# Mutating a minibinder against a Bacterial toxin 50 domain-containing protein

The target is a Bacterial toxin 50 domain-containing protein.

Target sequence: MAPGFPEALSARQSADEAIEAVQAADKAPDTTDATRGFFTPKIEEGKQGKHIPGHNNFMPGKSEFTHPDPQHLVDNFAGTGQPANNVPRGQPGFKERVDFGQIIGNYVDPSTGEKLPTTKGIIHYSKAGVHIVPARP

Starting binder, 63 residues: MTLEEAKQKAIELYKAGEYAKLNEFLDEDRMIALAKAQGLYEYFESADQLIAAILEDEERRRQ

Predicted structure:
């Protein structure tokens, strides 16, 4: 999949202002060398940590990411999923559902709290990076 | 900002087709809180799904 460029890979910028300024750049032709680093966005540790049991940011009740290397999963699976919202690929805010083919954690039912092991997750793309939310198996 | 104000802003962004802004505004935490406030306890993968469900529910109630 040939994503546009998330302008938000500059982790220090205000997310909402930069998105609009570079919308046209996201439609630039995709070449392998110019875009290779762009297709390997970085895990945003703070957001990922909300889903990691034992992490300082962990929020009980959220789906639980238990795979040891979320960056590896992003490196191998980003761009391969089914769009999960109407944001165009390559723009901050894009989400895709991916089946990683291995257990990545537990889905937690928001109504009952029931936990189910899952191989599926939603990759969330933001200006500052990405994170994986385990999804309903 | 209140959950009602957040709902109205999210609906505005959705109807305007501003999906990138919508998904940045309704992050995971706000999405969960808004869904609960609307009595919608199903799993939503995105703000788009949630807002569409809210609008559908509101239209049904306006009979």
């Amino acid at each position: 999949m040939a994503p546009g460029f998330p302008e938000a890979l500059s982790a220090r910028q205000s997310a909402d202002e930069a998105i609009e300024a570079v919308q046209a750049a996201d439609k630039a032709p995709d070449t392998t060398d110019a875009t290779r680093g762009f297709f390997t966005p970085k895990i945003e540790e703070g957001k990922q940590g909300k889903h990691i049991p034992g992490h300082n940011n962990f929020m009980p009740g959220k789906s639980e990411f238990t795979h040891p290397d979320p960056q590896h999963l992003v490196d191998n699976f980003a761009g391969t999923g089914q769009p999960a919202n109407n944001v165009p690929r390559g723009q901050p805010g894009f989400k895709e559902r991916v089946d990683f083919g291995q257990i990545i954690g537990n889905y937690v039912d928001p109504s009952t709290g029931e936990k189910l092991p899952t191989t599926k997750g939603i990759i969330h793309y933001s200006k500052a990076g990405v994170h994986i939310v385990p999804a309903r198996p | 900002m209140t959950l009602e104000e957040a709902k109205q802003k999210a609906i505005e962004l959705y109807k305007a087709g501003e999906y990138a802004k919508l998904n940045e505004f309704l992050d995971e935490d706000r999405m969960i809180a808004l869904a609960k406030a609307q009595g919608l306890y199903e799993y939503f993968e995105s703000a788009d799904q949630l807002i569409a469900a809210i609008l559908e529910d509101e239209e049904r109630r306006r009979q």

Every structure here, and the effect of every sequence change, is a computed prediction rather than a measurement.

## Trial 1: Y43E

Does Y43E bring about stronger binding than that of the starting binder?

No, predicted binding weakens. The mutation replaces an aromatic ring in a binder loop with a negatively charged side chain. Neither version settles into a reliable position on the target, so no contact can account for the difference. The starting binder remains the working design, against which the next mutation is judged.

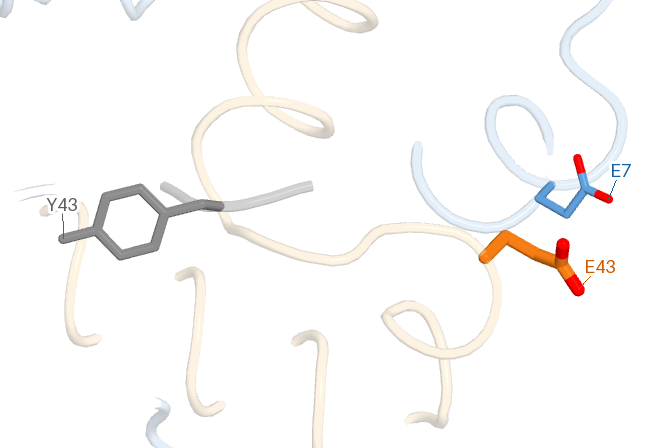
Y43E near target E7 with the two designs superimposed, showing the old side chain in gray, the new one in orange and the target in blue. Dashes in these pictures mark polar contacts in a single prediction; only those that persist from model to model count as bonds in the text.

## Trial 2: N23Q

What would you expect if N23Q were applied to the working design?

Expect weaker binding. Glutamine keeps the amide of this residue in the binder's second helix but holds it one carbon farther out. The placement on the target is uncertain with either residue, which leaves the decline unexplained. N23 stays.

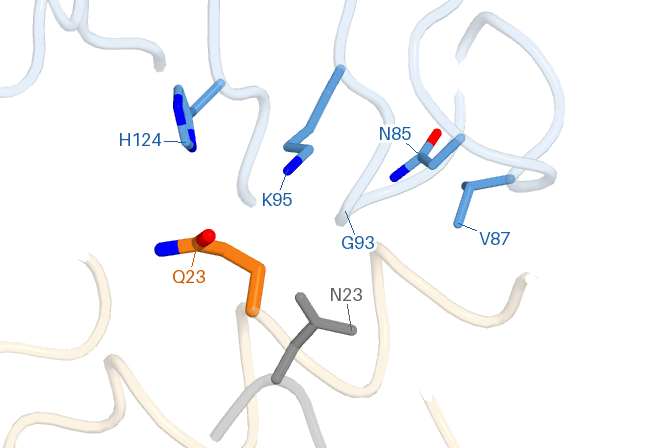
N23Q with target residues N85, V87, G93, K95 and H124.

## Trial 3: Y43H

Does the Y43H variant bind the target more tightly than the working design?

No, its predicted binding is weaker. Histidine keeps a ring at this loop position, though a smaller and more polar one. There is no dependable complex to inspect, but both replacements for the binder's Y43 so far reduce its nonpolar surface, which may be their shared drawback. The mutation is dropped.

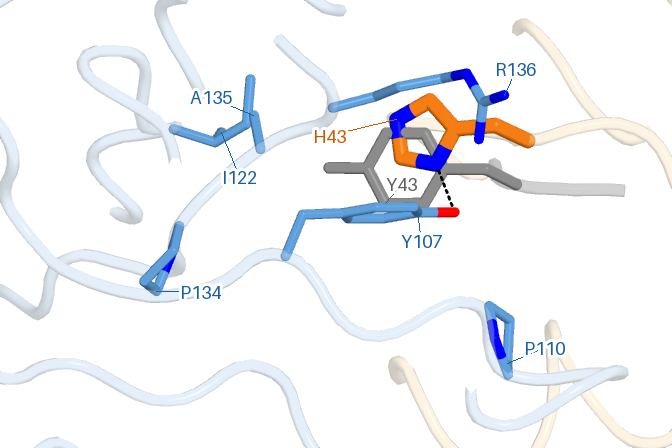
Y43H with nearby target residues, including Y107, P110, I122 and A135.

## Trial 4: S46P

If the binder carried S46P, would its binding get stronger?

No, it is predicted to weaken instead. Proline removes both the hydroxyl and the backbone NH of this binder loop residue, and it restricts how the chain can bend. With neither design docked convincingly, there is no telling which of these matters. Serine is retained.

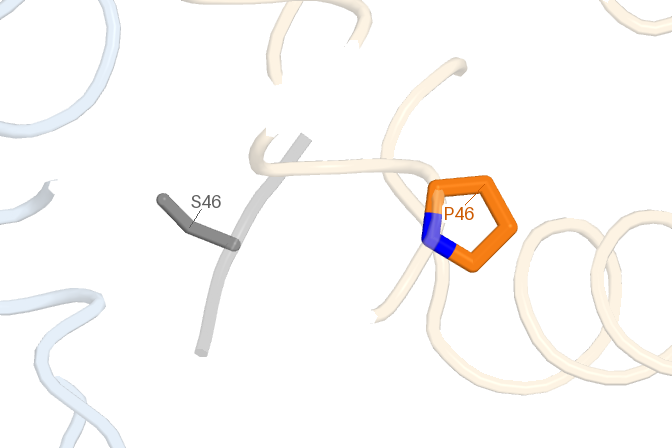
S46P in the superimposed designs, with no target residue near enough to show.

## Trial 5: D48T

What is the call on D48T: keep, cut or indifferent?

Cut, because modelled binding worsens. In the binder's fourth helix, a carboxylate gives way to a neutral side chain that branches close to the backbone. The model cannot place either binder with confidence, so the result cannot be traced to a target partner.

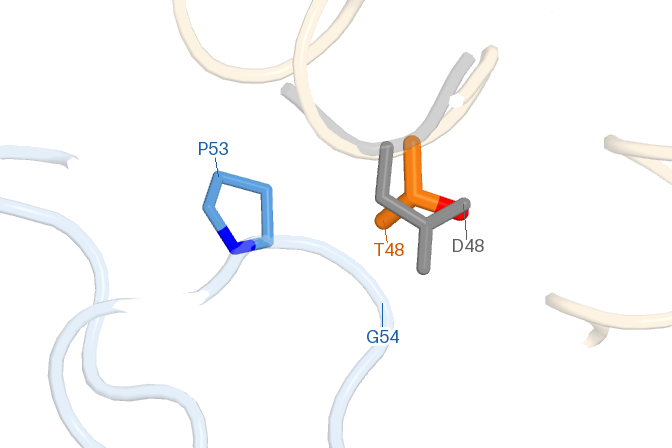
D48T in an overlay of the two designs, with target P53 and G54.

## Trial 6: E24M

Does E24M give stronger binding than the working design has?

No, computed binding weakens. Methionine puts a flexible, nonpolar chain in place of an acid on the binder's second helix. The way the two proteins meet is unresolved before and after, and contacts offer no explanation. E24 stays.

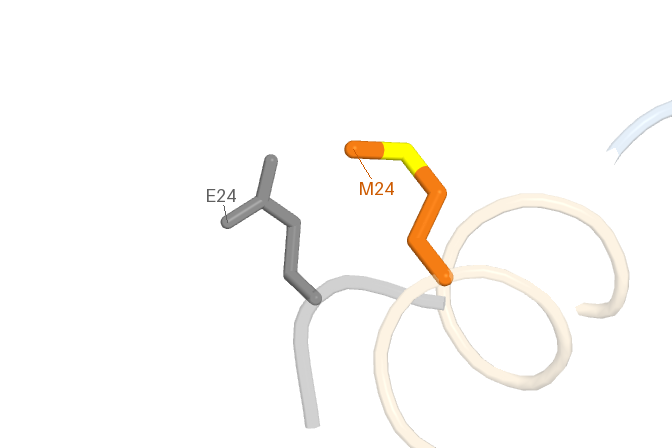
E24M with the designs overlaid and no target residue within drawing range.

## Trial 7: E24L

What should you expect from E24L?

Expect weaker binding, most likely. Leucine is another hydrophobic replacement at the same binder position, and it too leaves the docking uncertain. The pair of results suggests that a polar or charged residue is preferred here, without showing why. The working design is unchanged.

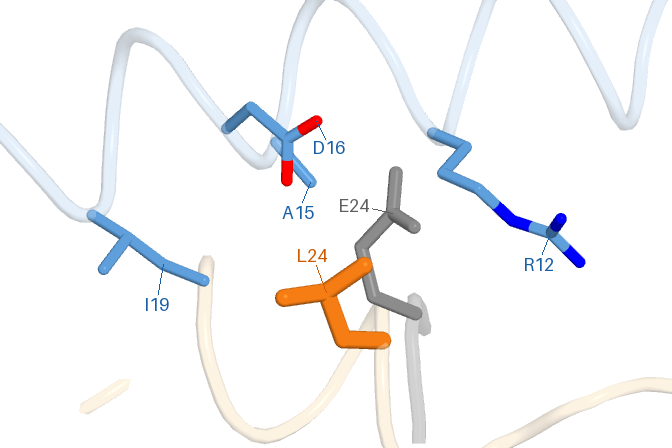
E24L in the superimposed designs, with target R12, A15, D16 and I19.

## Trial 8: S46F

Does the S46F variant hold the target more tightly than the working design?

No, binding is predicted to be weaker. Phenylalanine brings a bulky ring into the binder loop and, like proline, lacks serine's hydroxyl. Size or polarity could be the issue, but neither binder has a trustworthy position from which to judge. The mutation is set aside.

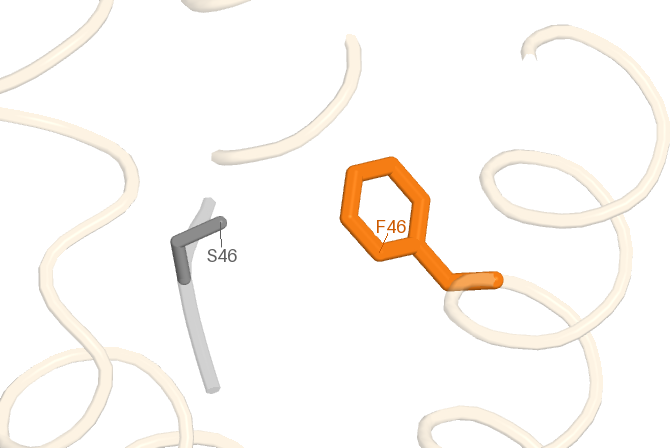
S46F in an overlay of both designs, with no target residue close by.

## Trial 9: Y41L

Would binding get stronger if the binder carried Y41L?

Yes, it is predicted to get stronger. A binder loop trades tyrosine for a smaller, aliphatic side chain, and the model now finds a definite position on the target. L41 itself makes no consistent contact there, so a direct interaction does not explain the gain. Leucine may help the loop take a shape that suits docking. Y41L enters the working design.

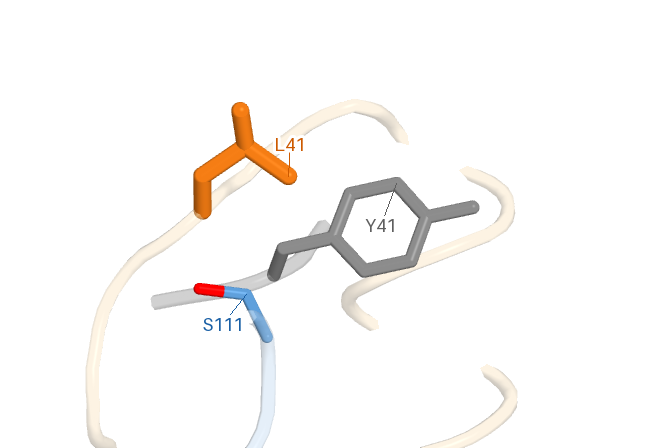
Y41L beside target S111.

## Trial 10: I32E

Is I32E one to keep, one to cut or a matter of indifference?

Keep it, since predicted binding improves. I32, in the binder's third helix, has no lasting contact with the target, whereas E32 forms a salt bridge with K62 in a target loop. Isoleucine has nothing to offer a lysine's positive charge, so the new pairing is the likely source of the gain. The working design now carries Y41L+I32E.

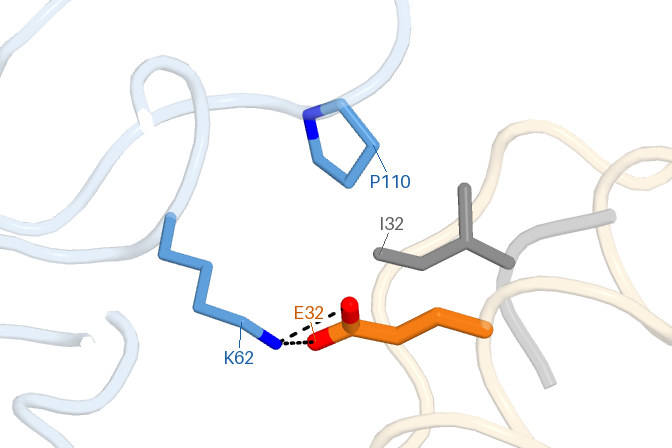
I32E with target K62 and P110.

## Trial 11: E45R

Does E45R lead to stronger binding than that of the working design?

No, predicted binding weakens sharply. The binder's loop residue E45 engages three target strand residues: its backbone hydrogen-bonds to K95, it forms a salt bridge with R97, and it rests against I122. With arginine, the binder no longer docks reliably. Putting a positive charge where R97 had a negative partner is a plausible cause. E45 stays.

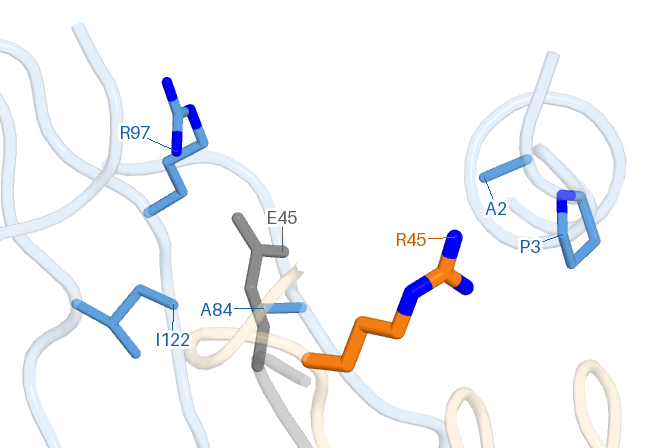
E45R with surrounding target residues, including A84, R97 and I122.

## Trial 12: E45N

What would you expect if the binder were given E45N?

Expect much weaker binding. Asparagine is shorter than glutamate and neutral, and the complex again becomes uncertain. It could still offer a backbone hydrogen bond to the target's K95, but it cannot form a salt bridge with R97. Since a neutral residue also fares badly, losing the glutamate seems to be enough, even without charge repulsion. The mutation is discarded.

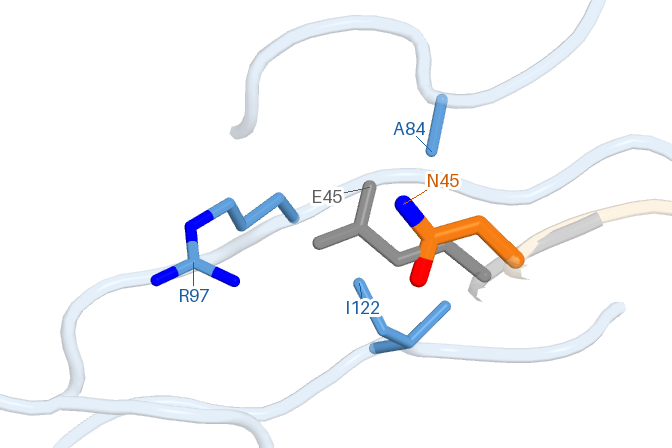
E45N with target A84, R97 and I122.

## Trial 13: Y43E

With Y41L+I32E in place, does the Y43E variant bind more tightly than the working design?

No, computed binding is far weaker. In this background the binder's Y43 lies against the target's Y107, P110 and A135, a largely nonpolar patch well suited to an aromatic ring. With glutamate, no credible docking remains. The patch probably needs a broad hydrophobic face, a reading that also fits the earlier results for glutamate and histidine. Tyrosine is retained.

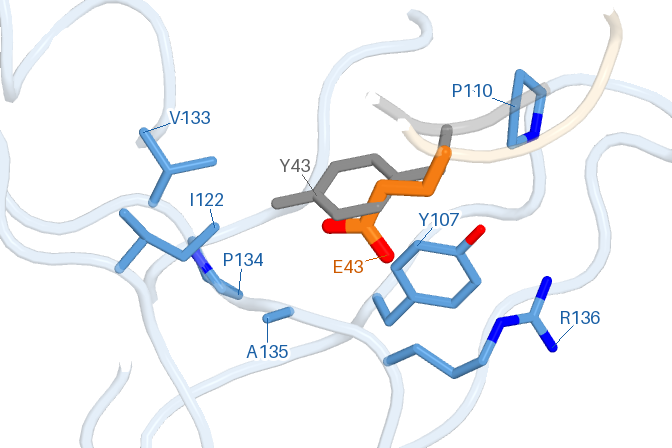
Y43E among target residues including Y107, P110, V133 and A135.

## Trial 14: M31R

If the working design carried M31R, would binding strengthen?

No, it is predicted to weaken greatly. M31, in the binder's third helix, only grazes the target's K95, yet the arginine variant loses its defined place on the target. So light a contact hardly explains so large a drop. Arginine may be repelled by K95, or it may disturb the binder's own packing. M31 stays.

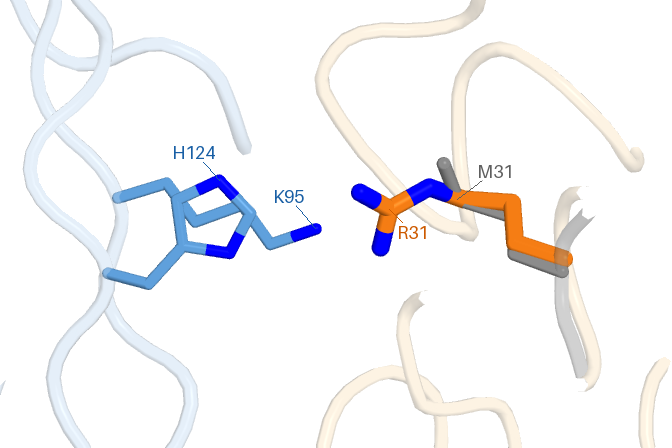
M31R in the superimposed designs, with target K95 and H124.

## Trial 15: S46V

Keep, cut or indifferent: where does S46V fall?

Cut, as modelled binding is far worse. The binder's S46 hydrogen-bonds to the backbone of target A84 and sits against N85. Valine is branched and has no hydroxyl, and the variant cannot be placed with any assurance. Proline, phenylalanine and valine have now all done worse than serine, which suggests that the position needs a small, polar side chain.

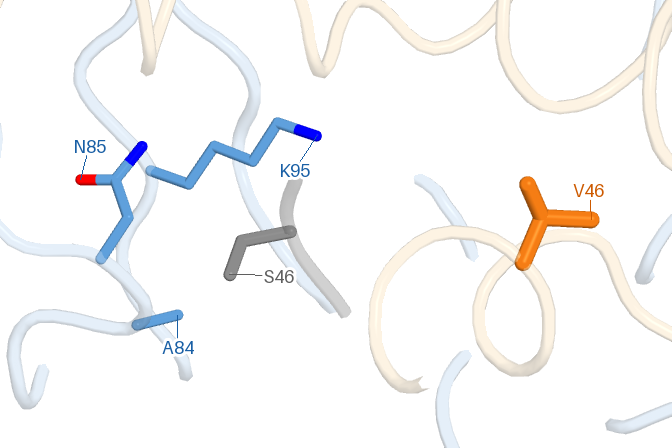
S46V with target A84, N85 and K95, shown with the two designs overlaid.

## Trial 16: D48E

Does D48E produce stronger binding than the working design shows?

Yes, much stronger binding is predicted. The binder's D48 leans on target N85 and hydrogen-bonds to N86, including its backbone, and E48 makes the same set of contacts. Elsewhere, the binder's A20 comes to rest on target V87, while S46 gives up its hydrogen bond to the A84 backbone.

These small shifts do not fully explain the size of the gain. Glutamate's extra carbon may let the acid reach the target loop while the binder seats itself better, and glutamate also favors a helix more than aspartate does. Threonine, which did worse earlier, offers neither the reach nor the carboxylate. The working design becomes Y41L+I32E+D48E.

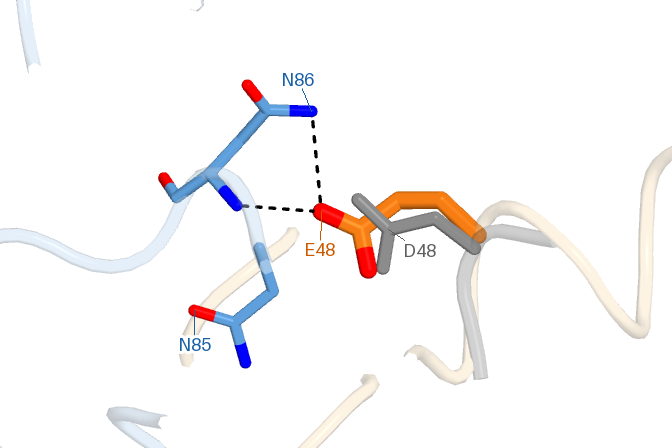
D48E in an overlay of both designs, with target N85 and N86.

## Trial 17: E32I

What would you expect from E32I, which restores the starting residue?

Expect far weaker binding. The reversal removes the salt bridge between the binder's E32 and the target's K62, and the docking becomes unreliable even with L41 and E48 present. This position has now been changed in both directions, and both results point to the value of an acid facing K62. E32 stays.

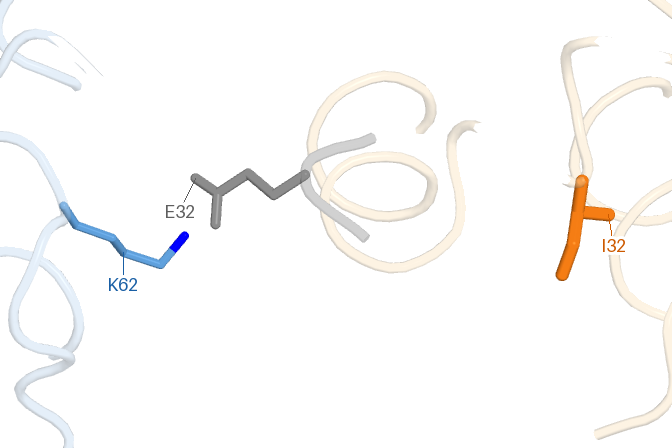
E32I and target K62, with the designs superimposed.

## Trial 18: N23Y

Does the N23Y variant grip the target more tightly than the working design?

No, its predicted binding is much weaker. The binder's N23 hydrogen-bonds to target N85 and nestles against N85, V87 and G93. With tyrosine, the model loses confidence in where the binder sits. Glutamine also did worse in the starting binder, so this spot probably has room for a short amide and little more. Asparagine is retained.

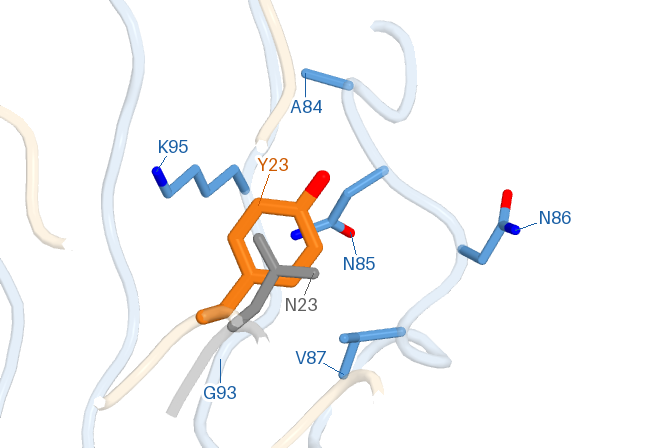
N23Y with neighboring target residues, including N85, V87 and G93.

## Trial 19: F25L

Would F25L make the binder's hold on the target stronger?

No, predicted binding stays about the same. Neither phenylalanine nor leucine at this position in the binder's second helix keeps up a contact with the target. Three nearby packing contacts disappear: binder A20 with target V87, N23 with N85, and E24 with P92. Their loss has little apparent cost, which cautions against crediting the D48E gain to A20 alone. F25 stays.

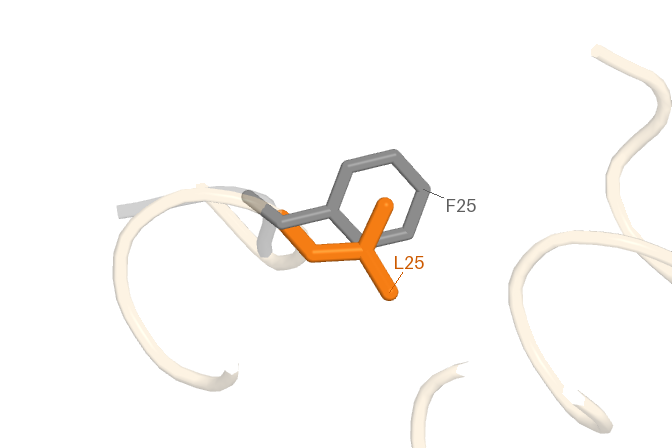
F25L, with no target residue near enough to appear.

## The final design

The best design of the run carries Y41L+I32E+D48E. It is predicted to bind far better than the starting binder, and its modelled interface is confident.

Final sequence: MTLEEAKQKAIELYKAGEYAKLNEFLDEDRMEALAKAQGLLEYFESAEQLIAAILEDEERRRQ

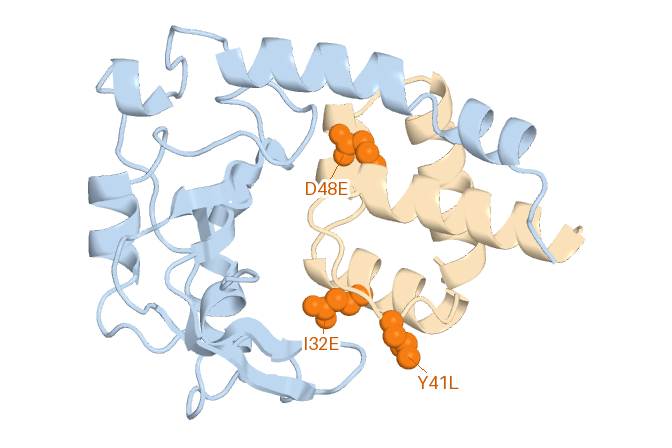
The whole final complex, with the target in pale blue, the binder in pale orange and the side chains that differ from the start as orange spheres.

## What this target wants from a binder

The predictions favor acids facing the target's basic residues. On the binder's third helix, E28, D29 and E32 all form salt bridges with target K62. D29 also pairs with K50, and E28 hydrogen-bonds to H51 and H131, although of these three acids only position 32 has been varied. In the following loop, E45 pairs with target R97 and also contacts K95 and I122.

Along the target's N85 to V87 loop, the predictions favor polar side chains of the right length. These are a short amide at binder position 23, a small serine at 46 and glutamate rather than aspartate at 48. The binder's Y19 and A20 add packing against target N86 and V87, and its E24 lies against P92.

The target's nonpolar patch of Y107, P110 and V133 is best served, among the residues tried, by tyrosine at binder position 43. Leucine is favored over tyrosine at 41, where it touches target S111 in the final model, though its benefit may be indirect. Position 25 accepts either phenylalanine or leucine.

The predictions argue against removing the acids at binder positions 32 and 45, and against arginine at 31, close to target K95. They also disfavor larger residues at 23, nonpolar ones at 46, and glutamate or histidine at 43. Hydrophobic residues at 24 and threonine at 48 look unfavorable too, though that evidence comes only from designs whose position on the target is uncertain.